# Editing a minibinder against a Streptomyces DUF4254 protein

The target is a DUF4254 domain-containing protein from Streptomyces.

Target sequence: MPFPRSPELLEPLNRLHANNSRQWDAEDRVRRAGDGQIPAIKREIDELNCRRHELIEQVDRIFDAVWGADQDVPPLTESIGSALDRLSVETLRIMHTEQLVEDDAGAVERVAILRRQRDDLVWSIAVACEDLASGRRRTPRPERMKLYGKPGR

Starting minibinder: MPSFRYILAAVKGLFDNPSAKKEAIKILKKVMKYKGASDEEIEEALEEVFGDDEDFDEYLEVLLEDDD

Backbone model:
Amino acid sequence: MPFPRSPELLEPLNRLHANNSRQWDAEDRVRRAGDGQIPAIKREIDELNCRRHELIEQVDRIFDAVWGADQDVPPLTESIGSALDRLSVETLRIMHTEQLVEDDAGAVERVAILRRQRDDLVWSIAVACEDLASGRRRTPRPERMKLYGKPGR
Amino acid sequence: MPSFRYILAAVKGLFDNPSAKKEAIKILKKVMKYKGASDEEIEEALEEVFGDDEDFDEYLEVLLEDDD
Repeated sequence: MPFPRSPELLEPLNRLHANNSRQWDAEDRVRRAGDGQIPAIKREIDELNCRRHELIEQVDRIFDAVWGADQDVPPLTESIGSALDRLSVETLRIMHTEQLVEDDAGAVERVAILRRQRDDLVWSIAVACEDLASGRRRTPRPERMKLYGKPGR
Repeated sequence: MPSFRYILAAVKGLFDNPSAKKEAIKILKKVMKYKGASDEEIEEALEEVFGDDEDFDEYLEVLLEDDD
């Protein structure tokens, strides 16, 4: 089976990042909101969070189609979609913290820490992708199982 | 290394500016070389993902740079 092409992955990642940026903005707004506005903003955040999970699953299906759970090898600790979602949020964290550097001396140190964490995450994801491609590891089994009789969370 | 194309696509889609992308590409070069990829394989992967990007020459310079 040929590996998925990079353009196939790029579109869901662009959508995921845009969705995370919108969620960041909505969460920032709710912190400043008056009591009357809070319920509407929280519904917006819930919708964005639901879409975020759908996009993570879309990314995961790309990898699961090739390196799915039926192989007799150890799994990755987390799905690639989950790891890329964390990377997306980390880049937003850096961008917004960089905006504070002129006014907050503590922001300089926080940016440095965040950049190191981002670099470690890039490295970890690259190694995870290589482990999948080499057959040494597989994608993990889905954590969101539909359980009969259980209310939605 | 077909896996390299995936993480390069992630860098393109998730990083907001060329400076951040260059930092990530530097890390990815080291990972790919450690795993035995040739310079030609790494350059092909970069061109596939970033070849139509206006900053492609900057990213290519990162790959050609000696990291010593």

Nothing here has been tested in the laboratory: all structures and effects on binding are computed.

## The end of helix 2 and the start of helix 1

Trial 1 makes the edit Lys35Tyr, and the result is a better predicted binder. Lys35, in the binder's second helix, lies against target Glu130 and forms a salt bridge with it. Tyrosine gives up the charge pairing but keeps the packing. Its broad ring may cover this patch better, and it also removes a positive charge from the vicinity of target Arg136. This design becomes the parent, the basis for further edits and comparisons.

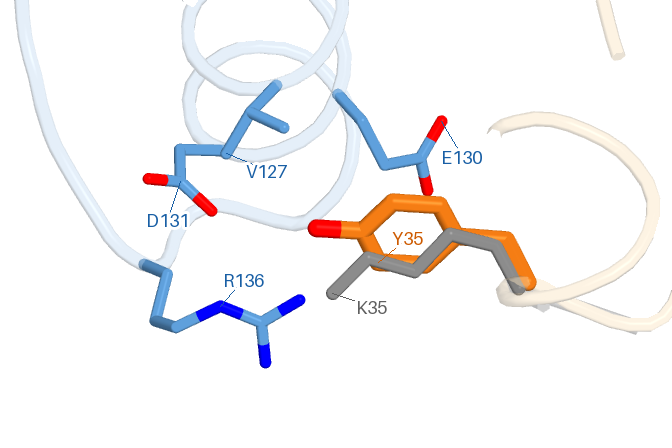
Lys35Tyr near target Glu130 and Arg136, with the old side chain in gray, the new one in orange and target residues in blue. These views use one predicted model apiece and draw its polar contacts as dashes; the text follows the consensus of the predictions, so the two can differ.

With Pro2Asp/Ser3Pro/Arg5Asn in trial 2, computed binding goes up. All three positions lie early in helix 1. Position 2 has no consistent contact before or after, and position 5 only grazes target Ser6. At position 3, serine touches target Cys129 and hydrogen-bonds to Glu130, whereas proline loses that bond but rests against Trp67, Cys129, Glu130 and Ala133. Proline fits well at the start of a helix and offers a nonpolar ring, but no single edit can be credited here. All three pass into the new parent.

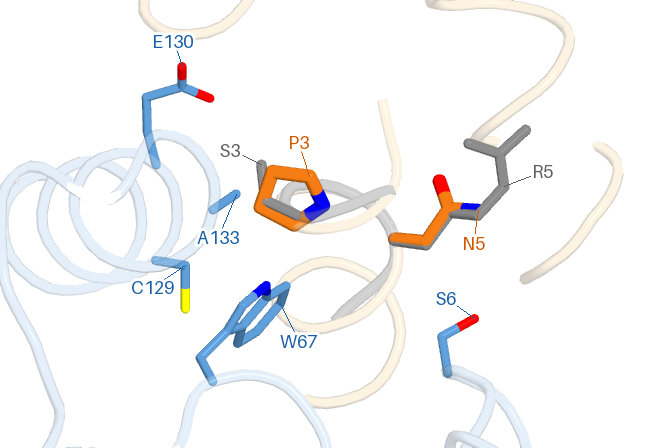
Ser3Pro and Arg5Asn with target Ser6, Trp67, Cys129, Glu130 and Ala133.

## The loop and its surroundings

Trial 3, Val11Ile/Gly13Ser/Phe15Gln, leaves predicted affinity about the same. Position 11 stays out of steady contact. The binder's new Ser13 touches target Leu13 and hydrogen-bonds to Asn14, where glycine made only glancing contact. In the loop after helix 1, Phe15 lies against target Leu87, Thr91 and Arg118, while glutamine instead hydrogen-bonds to the latter two. New polar bonds may be offsetting lost nonpolar contact. The parent is kept.

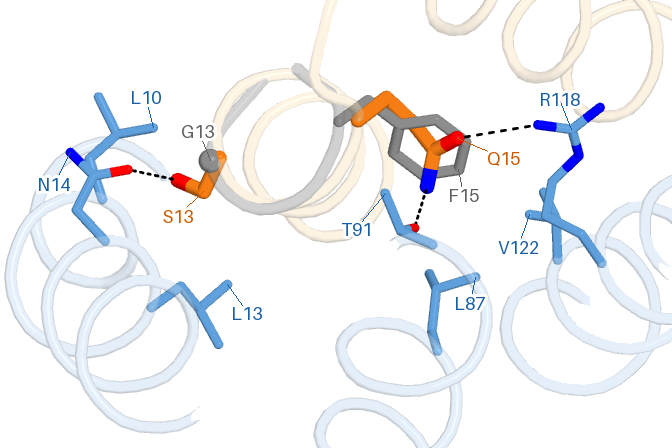
Phe15Gln and Gly13Ser among target Leu13, Asn14, Leu87, Thr91 and Arg118.

Glu23Gln, in trial 4, is predicted to weaken binding. Glu23 in helix 2 forms a salt bridge with target Arg118. Glutamine has nearly the same shape but no charge, and it hydrogen-bonds to target Asp119 instead. A neutral bond seems an inadequate substitute for a negative charge near the arginine, and the edit is dropped.

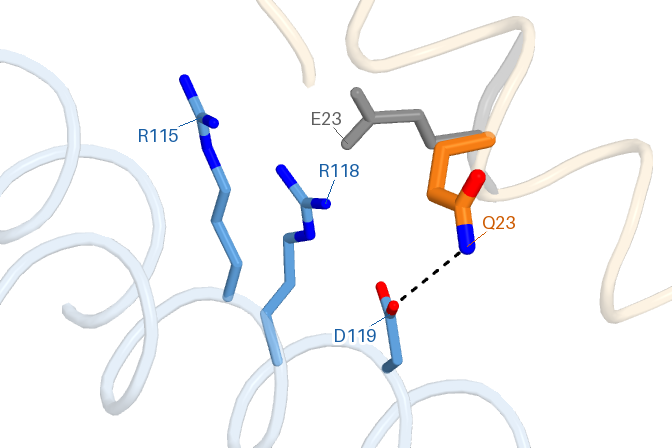
Glu23Gln beside target Arg115, Arg118 and Asp119.

Trial 5 tries Phe15Asp, and predicted affinity decreases sharply. Of the ring's partners on the target, the short aspartate keeps only Thr91, losing Leu87 and Arg118. Nearby, binder Asp16 loses its hydrogen bond to target His17, and binder Glu23 loses its salt bridge. A short, charged side chain probably cannot span this partly nonpolar site and unsettles its neighbours. Phe15 stays.

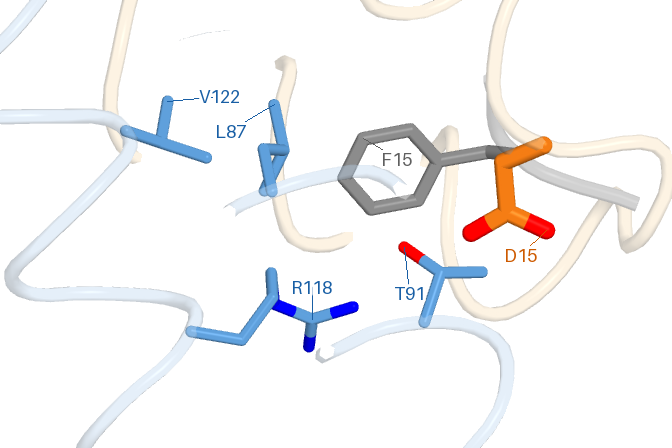
Phe15Asp with target Leu87, Thr91, Arg118 and Val122.

## The faces of helices 1 and 2

In trial 6, Tyr6Ile gives a poorer predicted binder. Tyr6 in helix 1 nestles against target Arg5, Ser6, Leu9, Phe63 and Trp67, and hydrogen-bonds to the backbone of Pro4. Isoleucine still finds nonpolar partners, including Leu9 and Phe63, but loses both Trp67 and the hydrogen bond. The site appears to want more than hydrophobicity, since tyrosine supplies an aromatic ring and a polar tip together. The parent is unchanged.

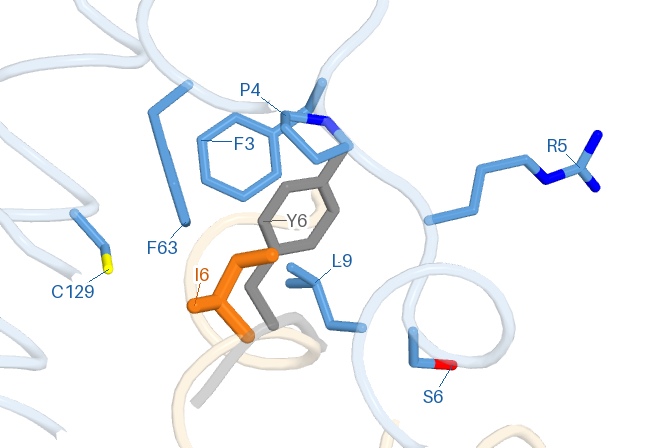
Tyr6Ile among target Phe3, Pro4, Leu9, Phe63 and Cys129.

The Lys12Leu design of trial 7 is expected to be a much weaker binder and is set aside. Both side chains, late in helix 1, touch target Leu10, so the direct contact does not explain the drop. Binder Leu14 does lose its backbone hydrogen bond to target Thr91. Replacing a long, charged residue may subtly change how the end of the helix sits.

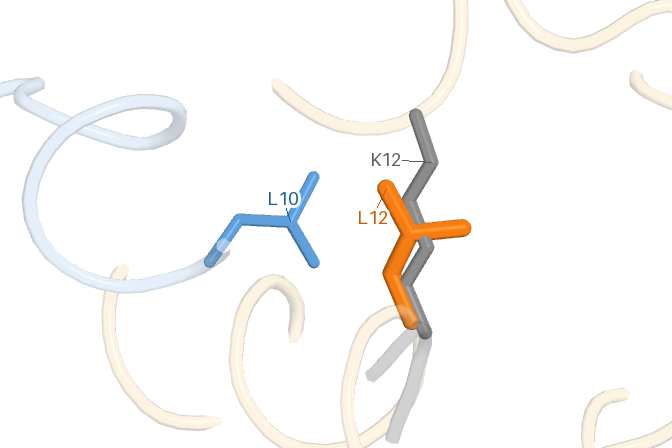
Lys12Leu next to target Leu10.

Trial 8 introduces Ile27Leu, which is predicted to strengthen binding. Either residue in helix 2 contacts target Asp119, Val122 and Trp123, while binder Ile7 exchanges a contact with target Cys129 for one with Val122. Leucine branches farther from the backbone and generally favors a helix more than isoleucine does, so it may settle more comfortably on the same surface. This design takes over as the parent.

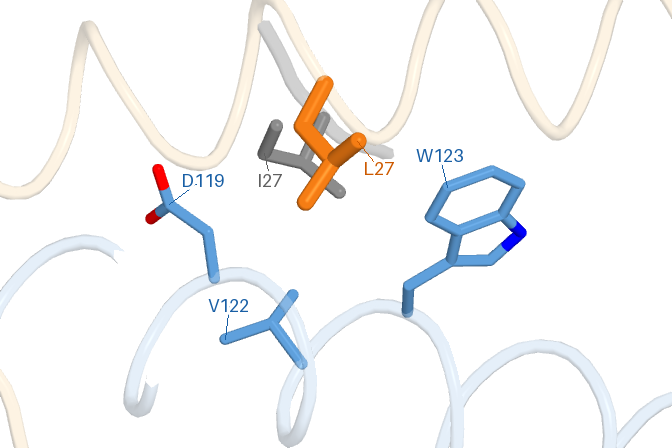
Ile27Leu against target Asp119, Val122 and Trp123.

Computed binding goes down steeply with Tyr6Gln/Ala9Met/Val49Tyr in trial 9. In the parent, Tyr6 occupies its aromatic site, Ala9 sits against target Ser6, and Val49 in helix 3 just brushes that serine. The variant cannot be placed on the target with confidence, so its contacts are unknown. Losing the ring and crowding Ser6 with two larger residues are both plausible causes. None of the edits is kept.

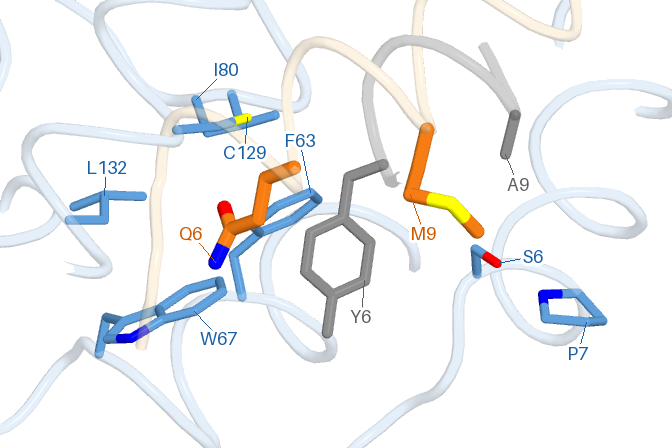
Tyr6Gln and Ala9Met, with the variant laid onto the parent's pose, near target Ser6, Phe63 and Trp67.

## The loop and the contacts around target Glu130

Trial 10 combines Phe15Leu/Asp16Val/Tyr35Asn and yields a far poorer predicted binder. Leu15 reaches only target Thr91, where phenylalanine also meets Leu87, Arg118 and Val122. Val16 cannot make the side-chain hydrogen bonds that aspartate can, and the bond to target His17 disappears. Asn35 still touches target Glu130, but the binder shifts as a whole, and its Phe4 and Ile7 lose contacts. The blame cannot be divided among the three edits, and the parent stands.

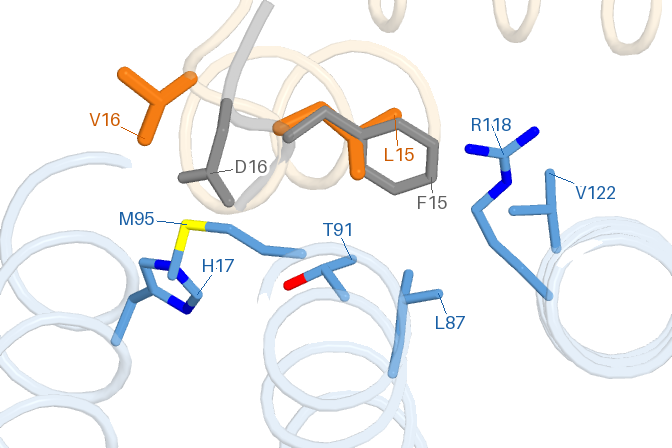
Phe15Leu and Asp16Val with target His17, Leu87, Thr91, Arg118 and Val122.

Trial 11, Pro3Ser/Asn5Arg/Tyr35Lys, restores three starting residues, and predicted affinity decreases. Ser3 keeps target Cys129 and Glu130 but misses Ala133, and position 5 remains marginal. Lys35 gives up the packing on Glu130 and sits close to target Arg136, where like charges would repel. This agrees with trials 1 and 2, though it does not separate the edits. The reversions are discarded.

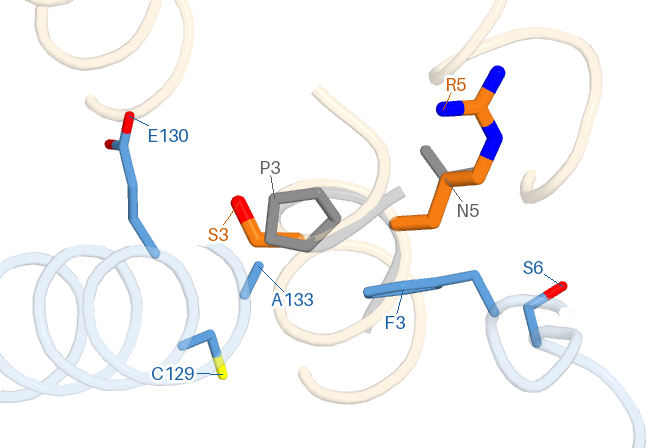
Pro3Ser and Asn5Arg near target Ser6, Cys129, Glu130 and Ala133.

With Phe15His in trial 12, the design is expected to be a much weaker binder. Histidine holds on to target Leu87 and Thr91 but loses Arg118 and Val122, so having an aromatic ring is not enough. Aspartate and leucine also miss Arg118, whereas the glutamine of trial 3 reaches it. Bridging Thr91 and Arg118 may therefore be what matters, and phenylalanine is retained.

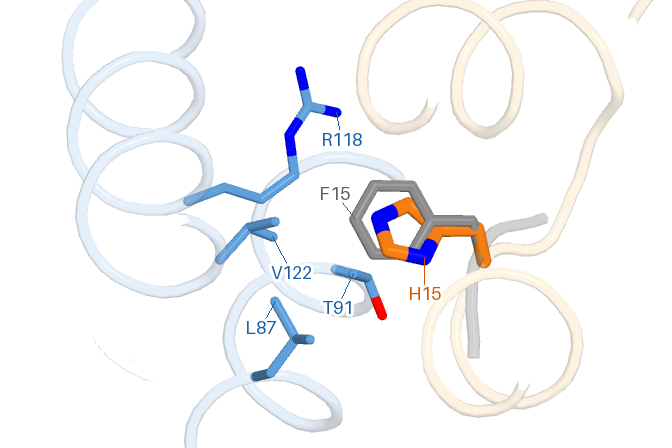
Phe15His facing target Leu87, Thr91, Arg118 and Val122.

## Helix 2 and the end of helix 1

Val31Trp in trial 13 is predicted to weaken binding greatly. Valine and tryptophan both touch target Trp123 from helix 2, but the larger residue gains no new partner. Meanwhile, binder Leu27 loses Trp123, and binder Phe4 loses target Ala126 and Glu130. The bulky ring probably props the surfaces apart where valine lets them meet. The edit is not carried forward.

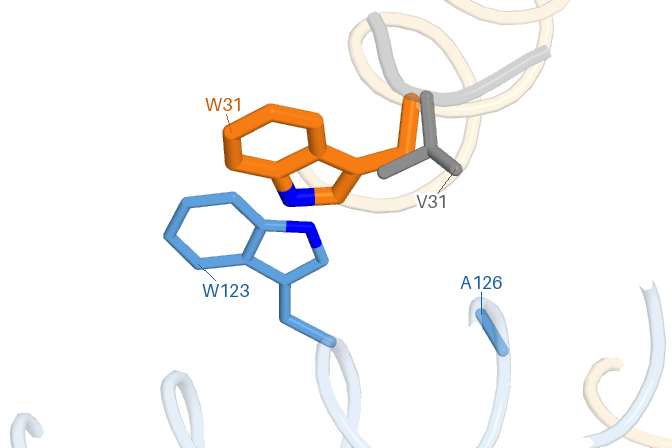
Val31Trp beside target Trp123 and Ala126.

For Leu27Asn, trial 14, computed binding goes down by a wide margin. Asparagine only skims target Asp119 and leaves Val122 and Trp123, both of which leucine and isoleucine reach. It is polar and a poor helix former, which likely makes it a bad match for this nonpolar patch. Leu27 remains.

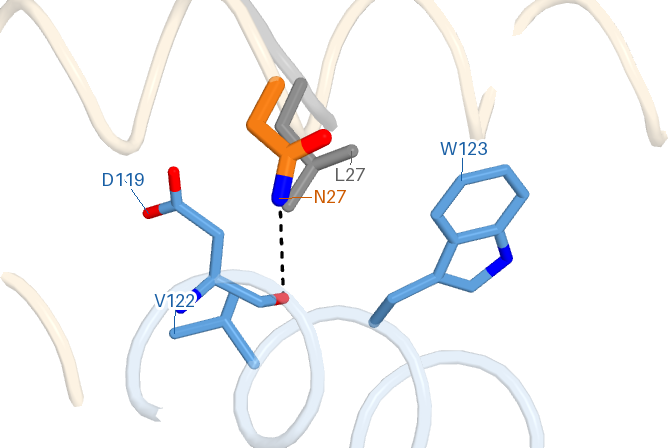
Leu27Asn with target Asp119, Val122 and Trp123.

Trial 15 makes Glu23Asp, and predicted affinity is essentially unchanged. The shorter acid loses the salt bridge and makes only slight contact with target Arg118, but it also escapes glutamate's close approach to the like-charged Asp119. These effects may cancel. Together with the glutamine result, this suggests that negative charge here matters more than a particular salt bridge. The parent keeps Glu23.

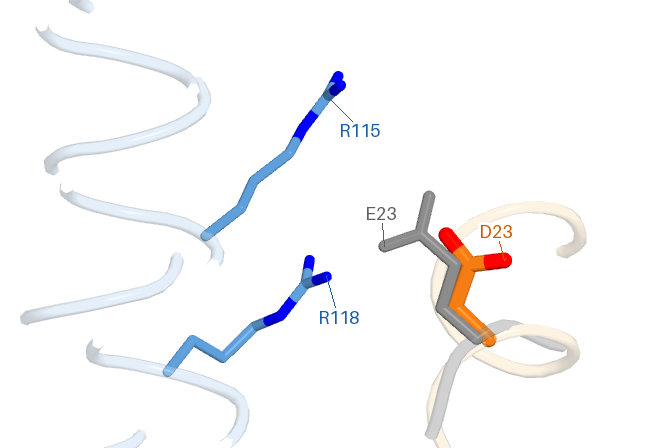
Glu23Asp near target Arg115 and Arg118.

Computed binding also holds level with Lys12Arg in trial 16. Arginine rests against target Leu10 just as lysine does. Leucine makes that contact too and fares much worse, so the feature that counts is probably a long side chain with a positive end, although no charged partner is evident on the target. The parent is not replaced.

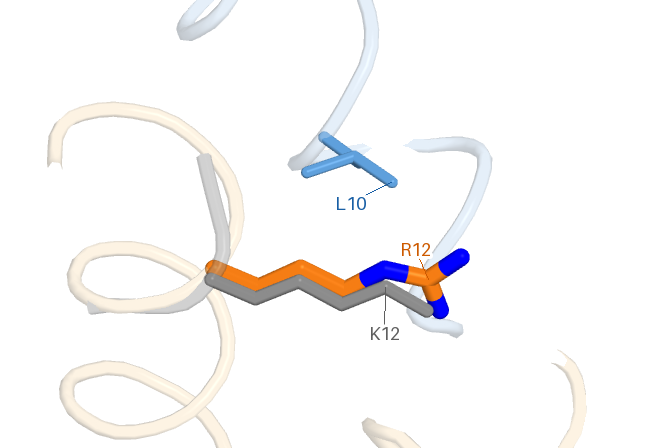
Lys12Arg alongside target Leu10.

## Both ends of the binding face

Trial 17 brings in Pro3Tyr/Gly13Asn/Asp16Tyr, and predicted affinity decreases strongly. Tyr3 adds contact with target Phe3 and a hydrogen bond to Glu130, but loses Ala133. Asn13 lies against target Leu10 and Asn14. Tyr16 trades the bond to target His17 for contact with Met95 and a bond to Glu98. However, binder Phe4 loses target Ala126 and Glu130, and binder Tyr6 loses Trp67. The larger side chains seem to make their new contacts at the expense of established ones, and the set is rejected.

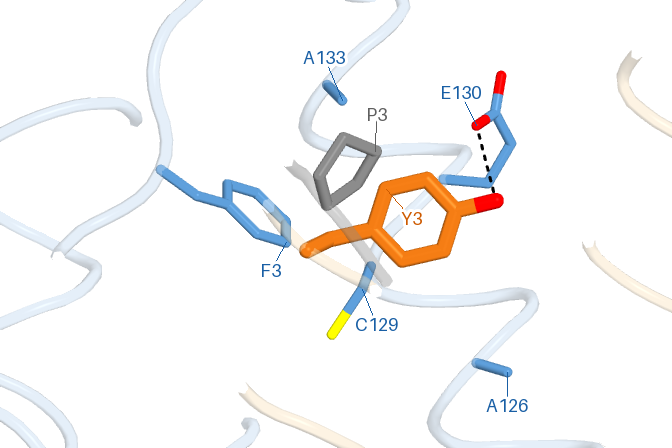
Pro3Tyr among target Phe3, Ala126, Cys129, Glu130 and Ala133.

Tyr35Gln, in trial 18, is a poorer predicted binder. Glutamine still touches target Glu130, but binder Phe4 no longer does. Like tyrosine, glutamine avoids a positive charge near target Arg136, so neutrality alone does not appear sufficient. The ring itself probably contributes, and Tyr35 stays.

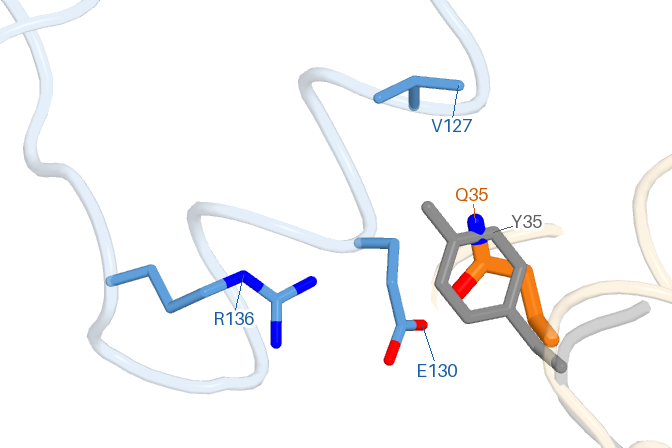
Tyr35Gln with target Val127, Glu130 and Arg136.

## What the target wants from a binder

The best design overall is the parent from trial 8, carrying Pro2Asp/Ser3Pro/Arg5Asn/Ile27Leu/Lys35Tyr. It is a far better predicted binder than the starting design, and its interface is modelled with confidence.

Final sequence: MDPFNYILAAVKGLFDNPSAKKEAIKLLKKVMKYYGASDEEIEEALEEVFGDDEDFDEYLEVLLEDDD

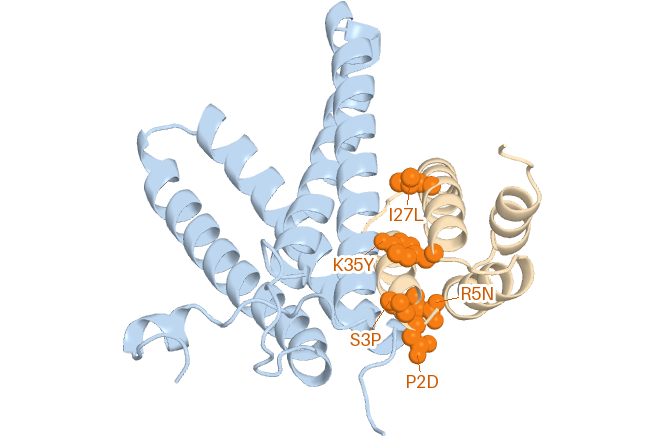
The whole final complex, with the target in pale blue, the binder in pale orange and the side chains that differ from the start as orange spheres.

Along binder helix 1, the predictions favor tyrosine at position 6, packed against target Leu9, Phe63 and Trp67 and bonded to the Pro4 backbone. They also favor lysine or arginine at position 12, and proline at position 3, though its advantage appears only alongside other edits. Binder Phe4, Ile7 and Leu14 supply further nonpolar contact, with Leu14 also making backbone hydrogen bonds to target His17 and Thr91, but none of the three is varied.

In the loop, position 15 appears to need a side chain that reaches both target Thr91 and Arg118. Phenylalanine does this, and glutamine is tolerated in one combination. Binder Asp16 bonds to target His17, although its own contribution is not isolated.

Along helix 2, the predictions favor an acid at position 23 near target Arg118, leucine at 27 against Val122 and Trp123, a compact valine at 31, and tyrosine at 35 against Glu130.

They argue against removing the charge at binder positions 12 or 23, replacing the ring at 6 or 35, putting aspartate or histidine at 15, making 27 polar, or adding bulk at 31. New contacts deserve caution when they come with the loss of existing ones.